# Reading a nanobody interface, one substitution at a time

One arginine on this target holds the attention of three binder side chains at once: an acid, an amide and an aromatic ring. It belongs to the phosphorylated adapter RNA export protein from Oscillochloridaceae, and the sequence shown may be only one domain of that protein. The binder is a nanobody. Every structure and every outcome below is computed by a model; nothing has been measured at the bench.

Target sequence: MRGSRQRDRRDREEQQRQAEIAQRQAVRKVRQTIEHIATTLGETEERQFAQITRVVEVCGVDESMSLLEETLQIEANGGMMTADGERRRSPGGAYMTLLKKRLKESGRKDDLKRII

Starting nanobody: QVQLVESGGGLVQAGGSLRLSCAASGSIIGLGINGWYRQAPGKQRELVAAIYITGSTEYADSVKGRFTLSRDNAKNTVYLQMNSLKPEDTAVYYCNVFHPRDYWGQGTQVTVSS

Predicted complex (target, then binder):
Amino acid sequence: MRGSRQRDRRDREEQQRQAEIAQRQAVRKVRQTIEHIATTLGETEERQFAQITRVVEVCGVDESMSLLEETLQIEANGGMMTADGERRRSPGGAYMTLLKKRLKESGRKDDLKRII
Amino acid sequence: QVQLVESGGGLVQAGGSLRLSCAASGSIIGLGINGWYRQAPGKQRELVAAIYITGSTEYADSVKGRFTLSRDNAKNTVYLQMNSLKPEDTAVYYCNVFHPRDYWGQGTQVTVSS
């Protein structure tokens, strides 16, 4: 049954190759997400971009994109007002407001400190 | 206008060590994702190591345990300590900074003789 053992070894080697490819692509996915969120929110200046970078790195791709989706829904429904009610927040301001609320409500003070 | 300058490459015997440095002309180290990539003849450029703004690191499997990435924000410099070098590590090594776009150095040659 030499073909069975050779097939099993080939399967393990292919799994190893796929894991190596996926690992190298992790940084690419993080970078793409940062660029997408920053561009979508208009947060492309140096300090703004660095803050988005921290959000994605601390919260992860899925959560940071979930926040973007929520922000875009708010923007489609008239936007978010400042606390004094006198003006509409920028899309980036709305994003950060939702982030702060989410992190505070879940008790993630350390995560918030790493971002803000 | 930011420029990245790599140094520390060269010829080394298998089992030897090299330390690569990447100095940025602007204060951008630590404001984005910093990394080292390499490209061997006839191959695509591949990630070697990355350090995130949070300080977390990521290494290619082929270099884990042998290479160490570090960052000195005050000196605006990123380092790659390469130990236990193998012939398959032979490549041009490129420094990269992602903030807000990709900045690349010109590359430094590392050649590991068997």

Residues are numbered sequentially along each chain as shown, not by an antibody scheme. The arginine is the target's R31. In the starting design, the binder's D102 forms a salt bridge with it, N96 hydrogen-bonds to it, and F98 lies against it, all three from CDR3. The surrounding site is mostly helical and mixes greasy residues (V27, V30, I34, F49, A50) with charged ones (E20, R24, E46, R54, E57). CDR2 of the binder works mainly around the target's E57 and V27.

Each design below makes its substitution in the best design so far, and is compared with it.

## 1. P to G at position 100

Q: P100 sits in CDR3, against the target's F49. Does P to G at position 100 improve binding to the target?

A: No, it is predicted to make binding much worse, so the starting design remains the best design so far. Proline offers F49 a nonpolar surface. Glycine has no side chain to replace it, which probably matters here. The model finds no placement of the variant it can trust, so no new contacts can be read.

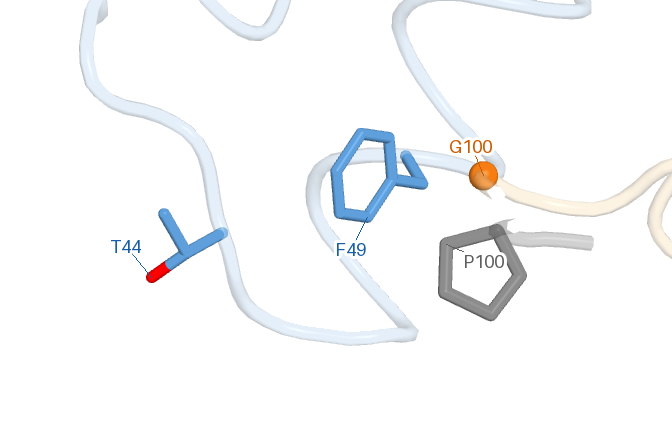
P to G at position 100, near the target's T44 and F49, with the old side chain gray, the new one orange and the target's residues blue. Only one of the repeated predictions is pictured each time, with dashes for its possible hydrogen bonds; the text goes by what most predictions agree on, which may be fewer bonds.

## 2. D to F at position 102

Q: D102 is the CDR3 acid paired with the target's R31. Good or bad for binding: D to F at position 102?

A: Bad, by a wide margin, according to the prediction, and the substitution is dropped. Aspartate brings a negative charge to a positively charged arginine. Phenylalanine has no charge, so the salt bridge cannot form, and that is the likely reason for the loss. Again the model settles on no reliable pose.

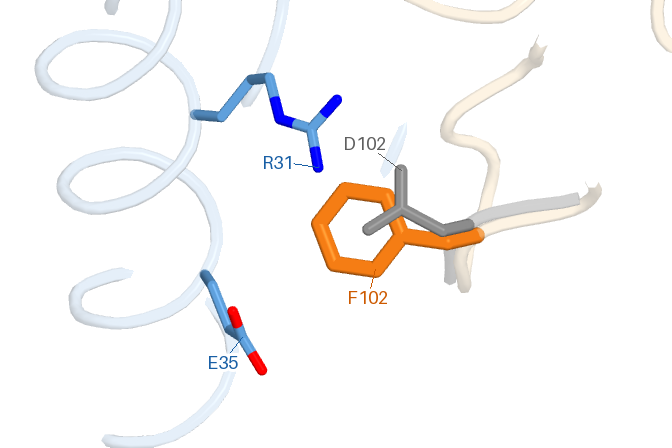
D to F at position 102, laid onto the earlier design's pose, near the target's R31 and E35.

## 3. T to E at position 54

Q: T54, in CDR2, lies against the target's E57, and its backbone hydrogen-bonds to that residue. Estimate whether T to E at position 54 improves, impairs, or maintains binding.

A: It likely improves binding, on the model's prediction, and E54 is carried forward. The backbone hydrogen bond to E57 survives. The new side chain, however, places a negative charge near E57, which is also negative. That would not be expected to help, so the contacts at this position leave the gain unexplained.

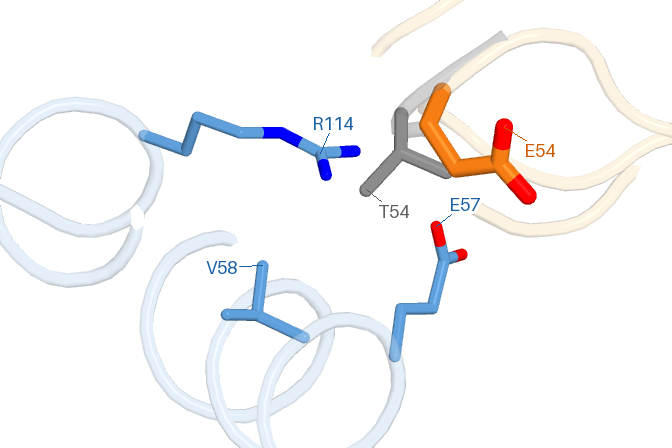
T to E at position 54, near the target's E57, V58 and R114.

## 4. E to V at position 58

Q: E58, in CDR2, rests against the target's V27. How would you characterise the impact of E to V at position 58 on the bound state?

A: The bound state is predicted to be destabilised, and E58 stays. Valine still touches V27, and the binder's E54 now also lies against the target's E57, so the listed contacts don't account for the decline. One possible reason is that valine lacks glutamate's charge and polarity.

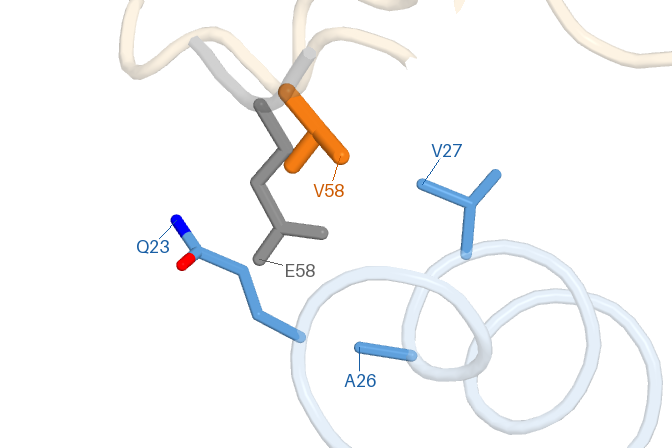
E to V at position 58, near the target's Q23, A26 and V27.

## 5. Y to W at position 52

Q: Y52, in CDR2, lies against the target's V30 and E57. Does Y to W at position 52 improve binding to the target?

A: No, binding is predicted to become far worse, and Y52 is kept. Both side chains are aromatic, but tryptophan is larger, so crowding may be the problem. That remains a guess, because the model gives no dependable pose from which to read the new contacts.

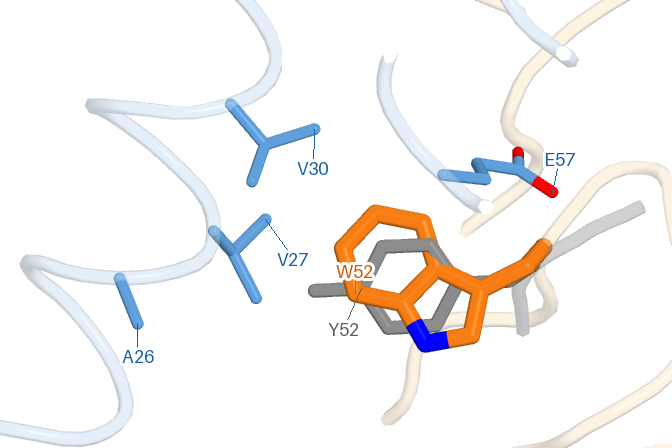
Y to W at position 52, near the target's A26, V27, V30 and E57.

## 6. L to R at position 31 with S to R at position 56

Q: L31, in CDR1, only grazes the target's A50, and S56, in CDR2, has no lasting contact with the target. Good or bad for binding: L to R at position 31 together with S to R at position 56?

A: Good, the model predicts, and both substitutions are carried forward. The binder's new R31 forms a salt bridge with the target's E46, a pairing of opposite charges that plausibly helps. The new R56 makes only slight contact with E57. Elsewhere, the binder's E54 now forms a salt bridge with the target's R114. As the two substitutions were made together, the gain cannot be assigned to either one.

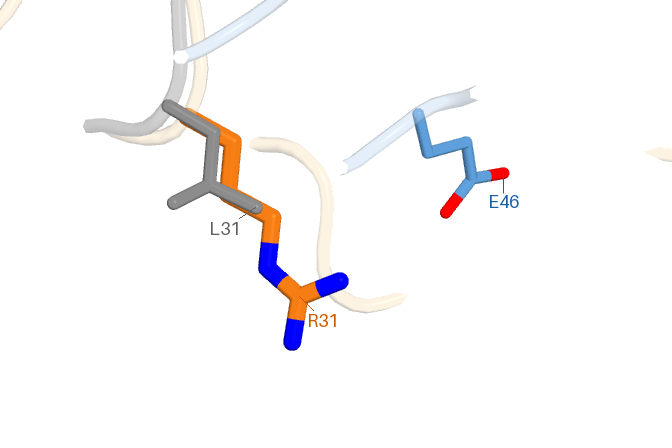
L to R at position 31, near the target's E46.

## 7. P to A at position 100

Q: P100 now lies against both E46 and F49 of the target. Estimate whether P to A at position 100 improves, impairs, or maintains binding.

A: It likely maintains binding, as the model sees it, and with no gain to keep, P100 stays. Alanine is smaller but still nonpolar, and it holds the contacts with E46 and F49, which probably explains the even result. Nearby changes are mixed: the binder's I33 gains contact with the target's T53, while H99 loses A50.

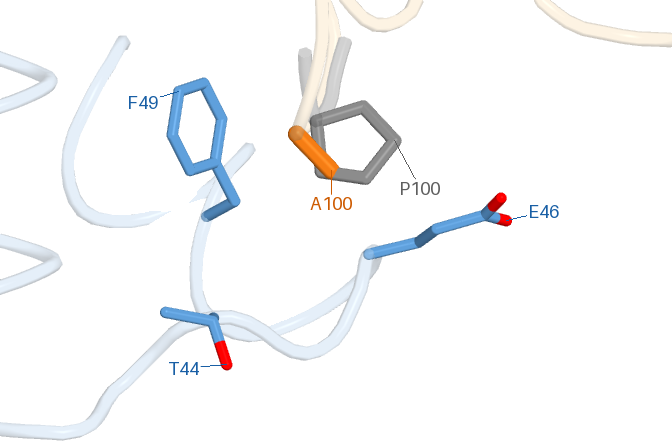
P to A at position 100, near the target's T44, E46 and F49.

## 8. N to G at position 96

Q: N96, in CDR3, hydrogen-bonds to the target's R31. How would you characterise the impact of N to G at position 96 on the bound state?

A: The bound state is predicted to be strongly destabilised, and N96 is retained. Glycine has no polar side chain with which to replace asparagine's hydrogen bond to R31, a likely cause of the loss. The model's pose for this variant is too uncertain to show what else changes.

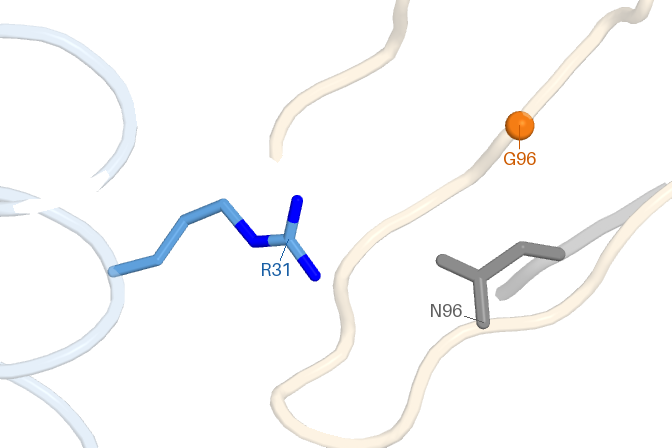
N to G at position 96, near the target's R31.

## 9. Y to S at position 52 with E to F at position 54

Q: Y52 lies against the target's V27, V30 and E57, while E54 pairs with R114 and makes a backbone hydrogen bond to E57. Does Y to S at position 52 together with E to F at position 54 improve binding to the target?

A: No, the prediction is much worse binding, and neither substitution is kept. S52 merely brushes E57, losing V27 and V30. F54 lies against R54, E57, V58 and R114, but the salt bridge and the backbone hydrogen bond are gone. Lost aromatic surface and lost charge may both contribute; this design cannot separate them.

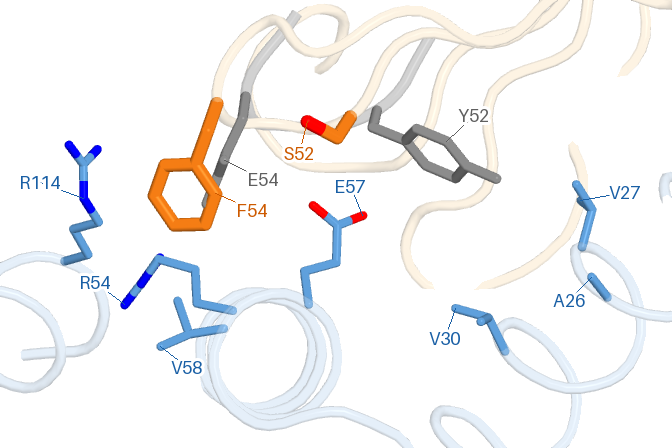
Y to S at position 52 and E to F at position 54, near the target's A26, V27, V30, R54, E57, V58 and R114.

## 10. I to F at position 33

Q: I33, in CDR1, makes light contact with six target residues: V27, V30, R31, I34, T53 and E57. Good or bad for binding: I to F at position 33?

A: Bad, and severely so in the model's prediction, so I33 remains. Phenylalanine is also nonpolar but bulkier, and a residue with so many close neighbours may have little room to grow. With no confident placement of the variant, this stays an inference.

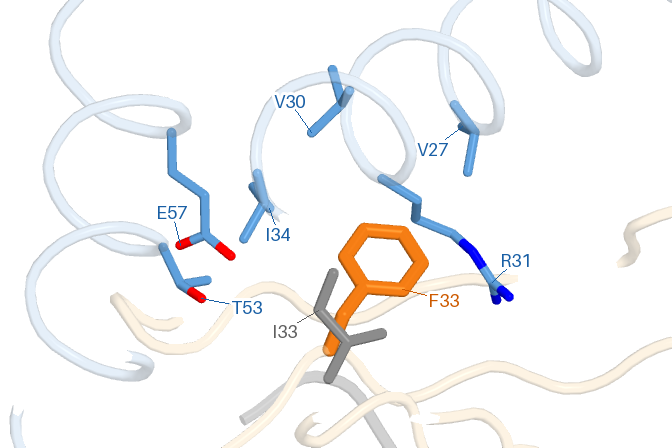
I to F at position 33, near the target's V27, V30, R31, I34, T53 and E57.

## 11. Y to H at position 52 with P to A at position 100

Q: Y52 lies against V27, V30 and E57 of the target, and P100 against E46 and F49. Estimate whether Y to H at position 52 together with P to A at position 100 improves, impairs, or maintains binding.

A: It likely impairs binding, and the predicted loss is large, so both original residues stay. H52 gains hydrogen bonds to E57 and to the backbone of Q25, but loses V30. A100 keeps its contacts. Meanwhile the binder's I53 no longer lies against T53, R54 or E57, which may outweigh small gains by I33, E58 and F98. P to A alone is predicted to be neutral on this same background, so suspicion falls on histidine, though an effect of the pair is not excluded.

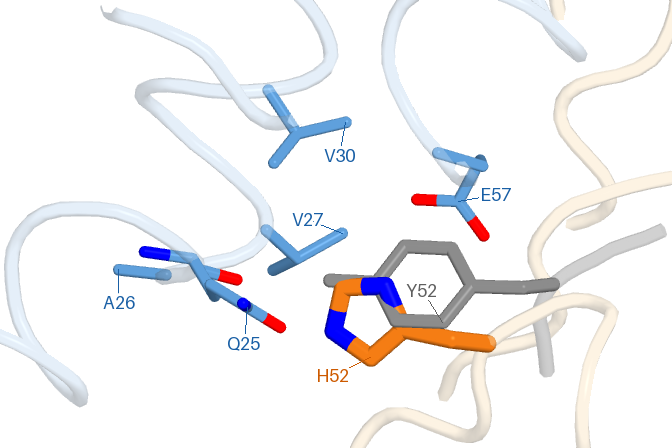
Y to H at position 52, near the target's Q25, A26, V27, V30 and E57.

## 12. I to K at position 53

Q: I53, in CDR2, lies against the target's T53, R54 and E57, and its backbone hydrogen-bonds to E57. How would you characterise the impact of I to K at position 53 on the bound state?

A: The bound state is heavily destabilised, by prediction, and I53 is kept. K53 has no lasting contact with the target, the whole pose shifts, and P100 loses E46. Trading a nonpolar side chain for a charged one probably costs the contacts that isoleucine made.

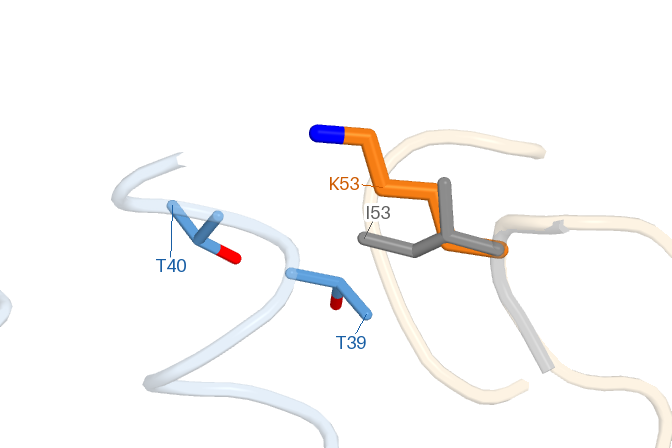
I to K at position 53, with the old binder laid onto the new pose, near the target's T39 and T40.

## 13. E to G at position 58

Q: E58 lies against the target's V27, and its side chain hydrogen-bonds to V27's backbone. Does E to G at position 58 improve binding to the target?

A: No, binding is predicted to be far worse, and E58 stays. Glycine has no side chain to keep either contact, the probable root of the loss, and it only skims Q23. Around it, the binder's A50 loses V27, P100 loses the target's E46, and the binder's own E46 comes near the target's E20, negative beside negative.

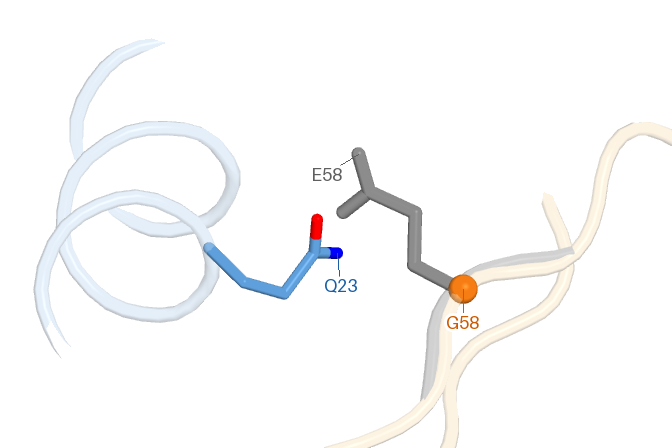
E to G at position 58, with the old binder laid onto the new pose, near the target's Q23.

## 14. Y to W at position 52, on the newer background

Q: Here the binder already carries R31, E54 and R56. Good or bad for binding: Y to W at position 52?

A: Bad, again by a large predicted margin, and Y52 remains. This time the variant can be seen in place, and W52 touches the same three target residues as tyrosine: V27, V30 and E57. The contacts therefore don't explain the result. Tryptophan's greater size may still strain the fit, but that is only a possibility.

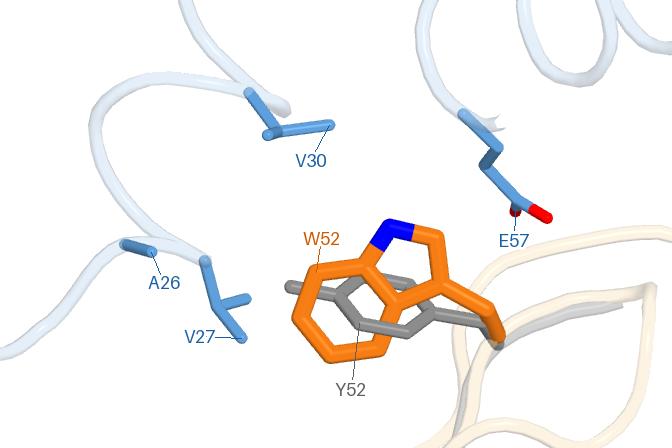
Y to W at position 52, near the target's A26, V27, V30 and E57.

## 15. H to N at position 99

Q: H99, in CDR3, lies against the target's E46 and A50. Estimate whether H to N at position 99 improves, impairs, or maintains binding.

A: It likely improves binding, the model predicts, and N99 is carried forward. The asparagine side chain hydrogen-bonds to the backbone of E46 and lies against E46 and F49, giving up A50. That new polar contact is a reasonable explanation. Other changes may share the credit: I28 reaches E46, D61 lies against E20, and K64 hydrogen-bonds to Q23, though P100 loses E46.

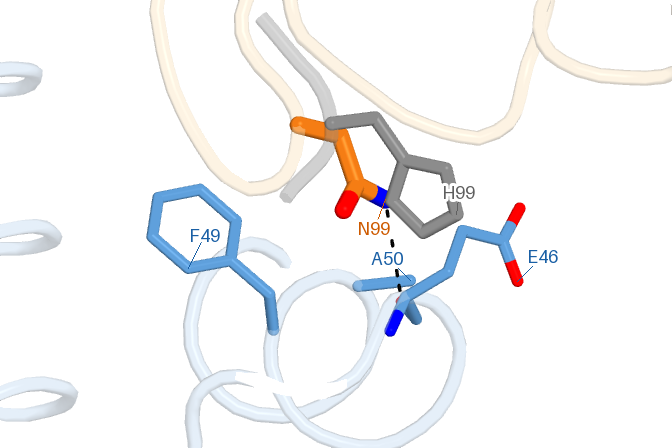
H to N at position 99, near the target's E46, F49 and A50.

## 16. D to E at position 102

Q: D102 forms a salt bridge with the target's R31. How would you characterise the impact of D to E at position 102 on the bound state?

A: The bound state is predicted to be destabilised, and D102 is kept. Glutamate has the same charge and keeps the salt bridge, so charge alone is not enough. Its extra length may disturb the surroundings: I28 loses the target's E46, while Y52 and E58 both lose V27. New contacts by I33, Y37 and Y59 do not appear to make up for this.

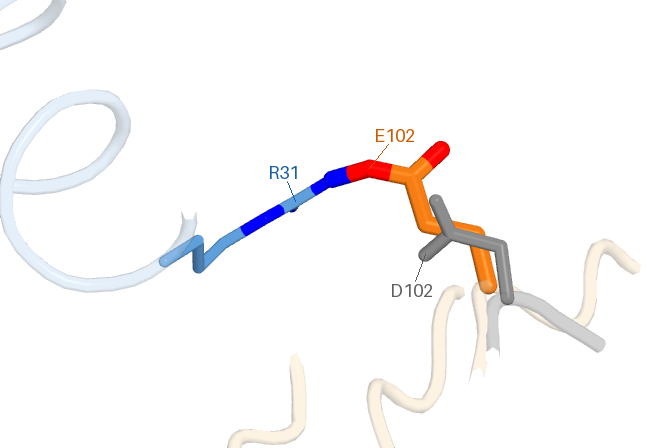
D to E at position 102, near the target's R31.

## The design that stands at the end

The best design overall carries four substitutions: L to R at position 31, T to E at position 54, S to R at position 56 and H to N at position 99. It is predicted to bind far better than the starting nanobody.

Final nanobody: QVQLVESGGGLVQAGGSLRLSCAASGSIIGRGINGWYRQAPGKQRELVAAIYIEGRTEYADSVKGRFTLSRDNAKNTVYLQMNSLKPEDTAVYYCNVFNPRDYWGQGTQVTVSS

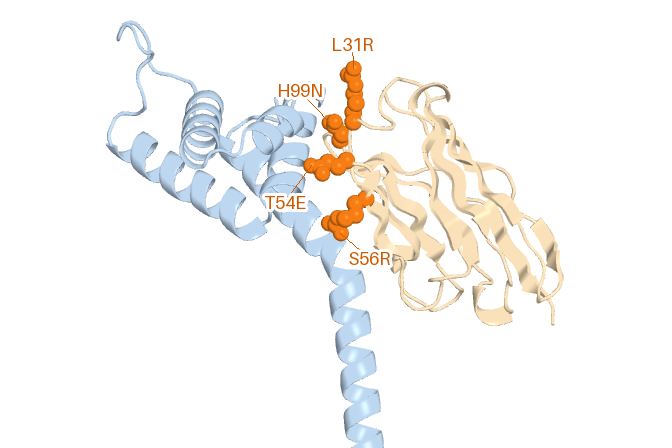
The whole final complex, with the target pale blue, the binder pale orange and the side chains that differ from the start shown as orange spheres.

## What this target wants from a binder

Around the target's R31, the predictions favor a short acid at position 102: phenylalanine loses the charge, and glutamate keeps it but still does worse. They also favor a polar asparagine at 96, where glycine fails. F98 lies against R31, I34 and F49, but was never varied. Position 100 needs a small nonpolar side chain; proline and alanine are predicted to be about equal, and glycine is poor.

Near the target's E46, asparagine at 99 is favored over histidine. Arginine at 31 supplies a fitting opposite charge, although its benefit was never separated from that of arginine at 56.

Against V27 and E57, the predictions favor tyrosine at 52. Tryptophan does badly on two backgrounds, while serine and histidine do badly only in paired designs. Position 53 wants a nonpolar isoleucine, not lysine. Position 58 wants glutamate, whose side chain reaches V27's backbone; valine is worse and glycine much worse. Glutamate at 54 is favored over threonine, perhaps helped by R114 in later models, while phenylalanine there was tried only alongside serine at 52. At 33, isoleucine is favored over the bulkier phenylalanine.

What to avoid, then, is glycine at a contact position, extra bulk at 33 or 52, and the loss of a charge that faces its opposite. Matching contacts are no guarantee either: tryptophan at 52 keeps its neighbours and is still predicted to fail.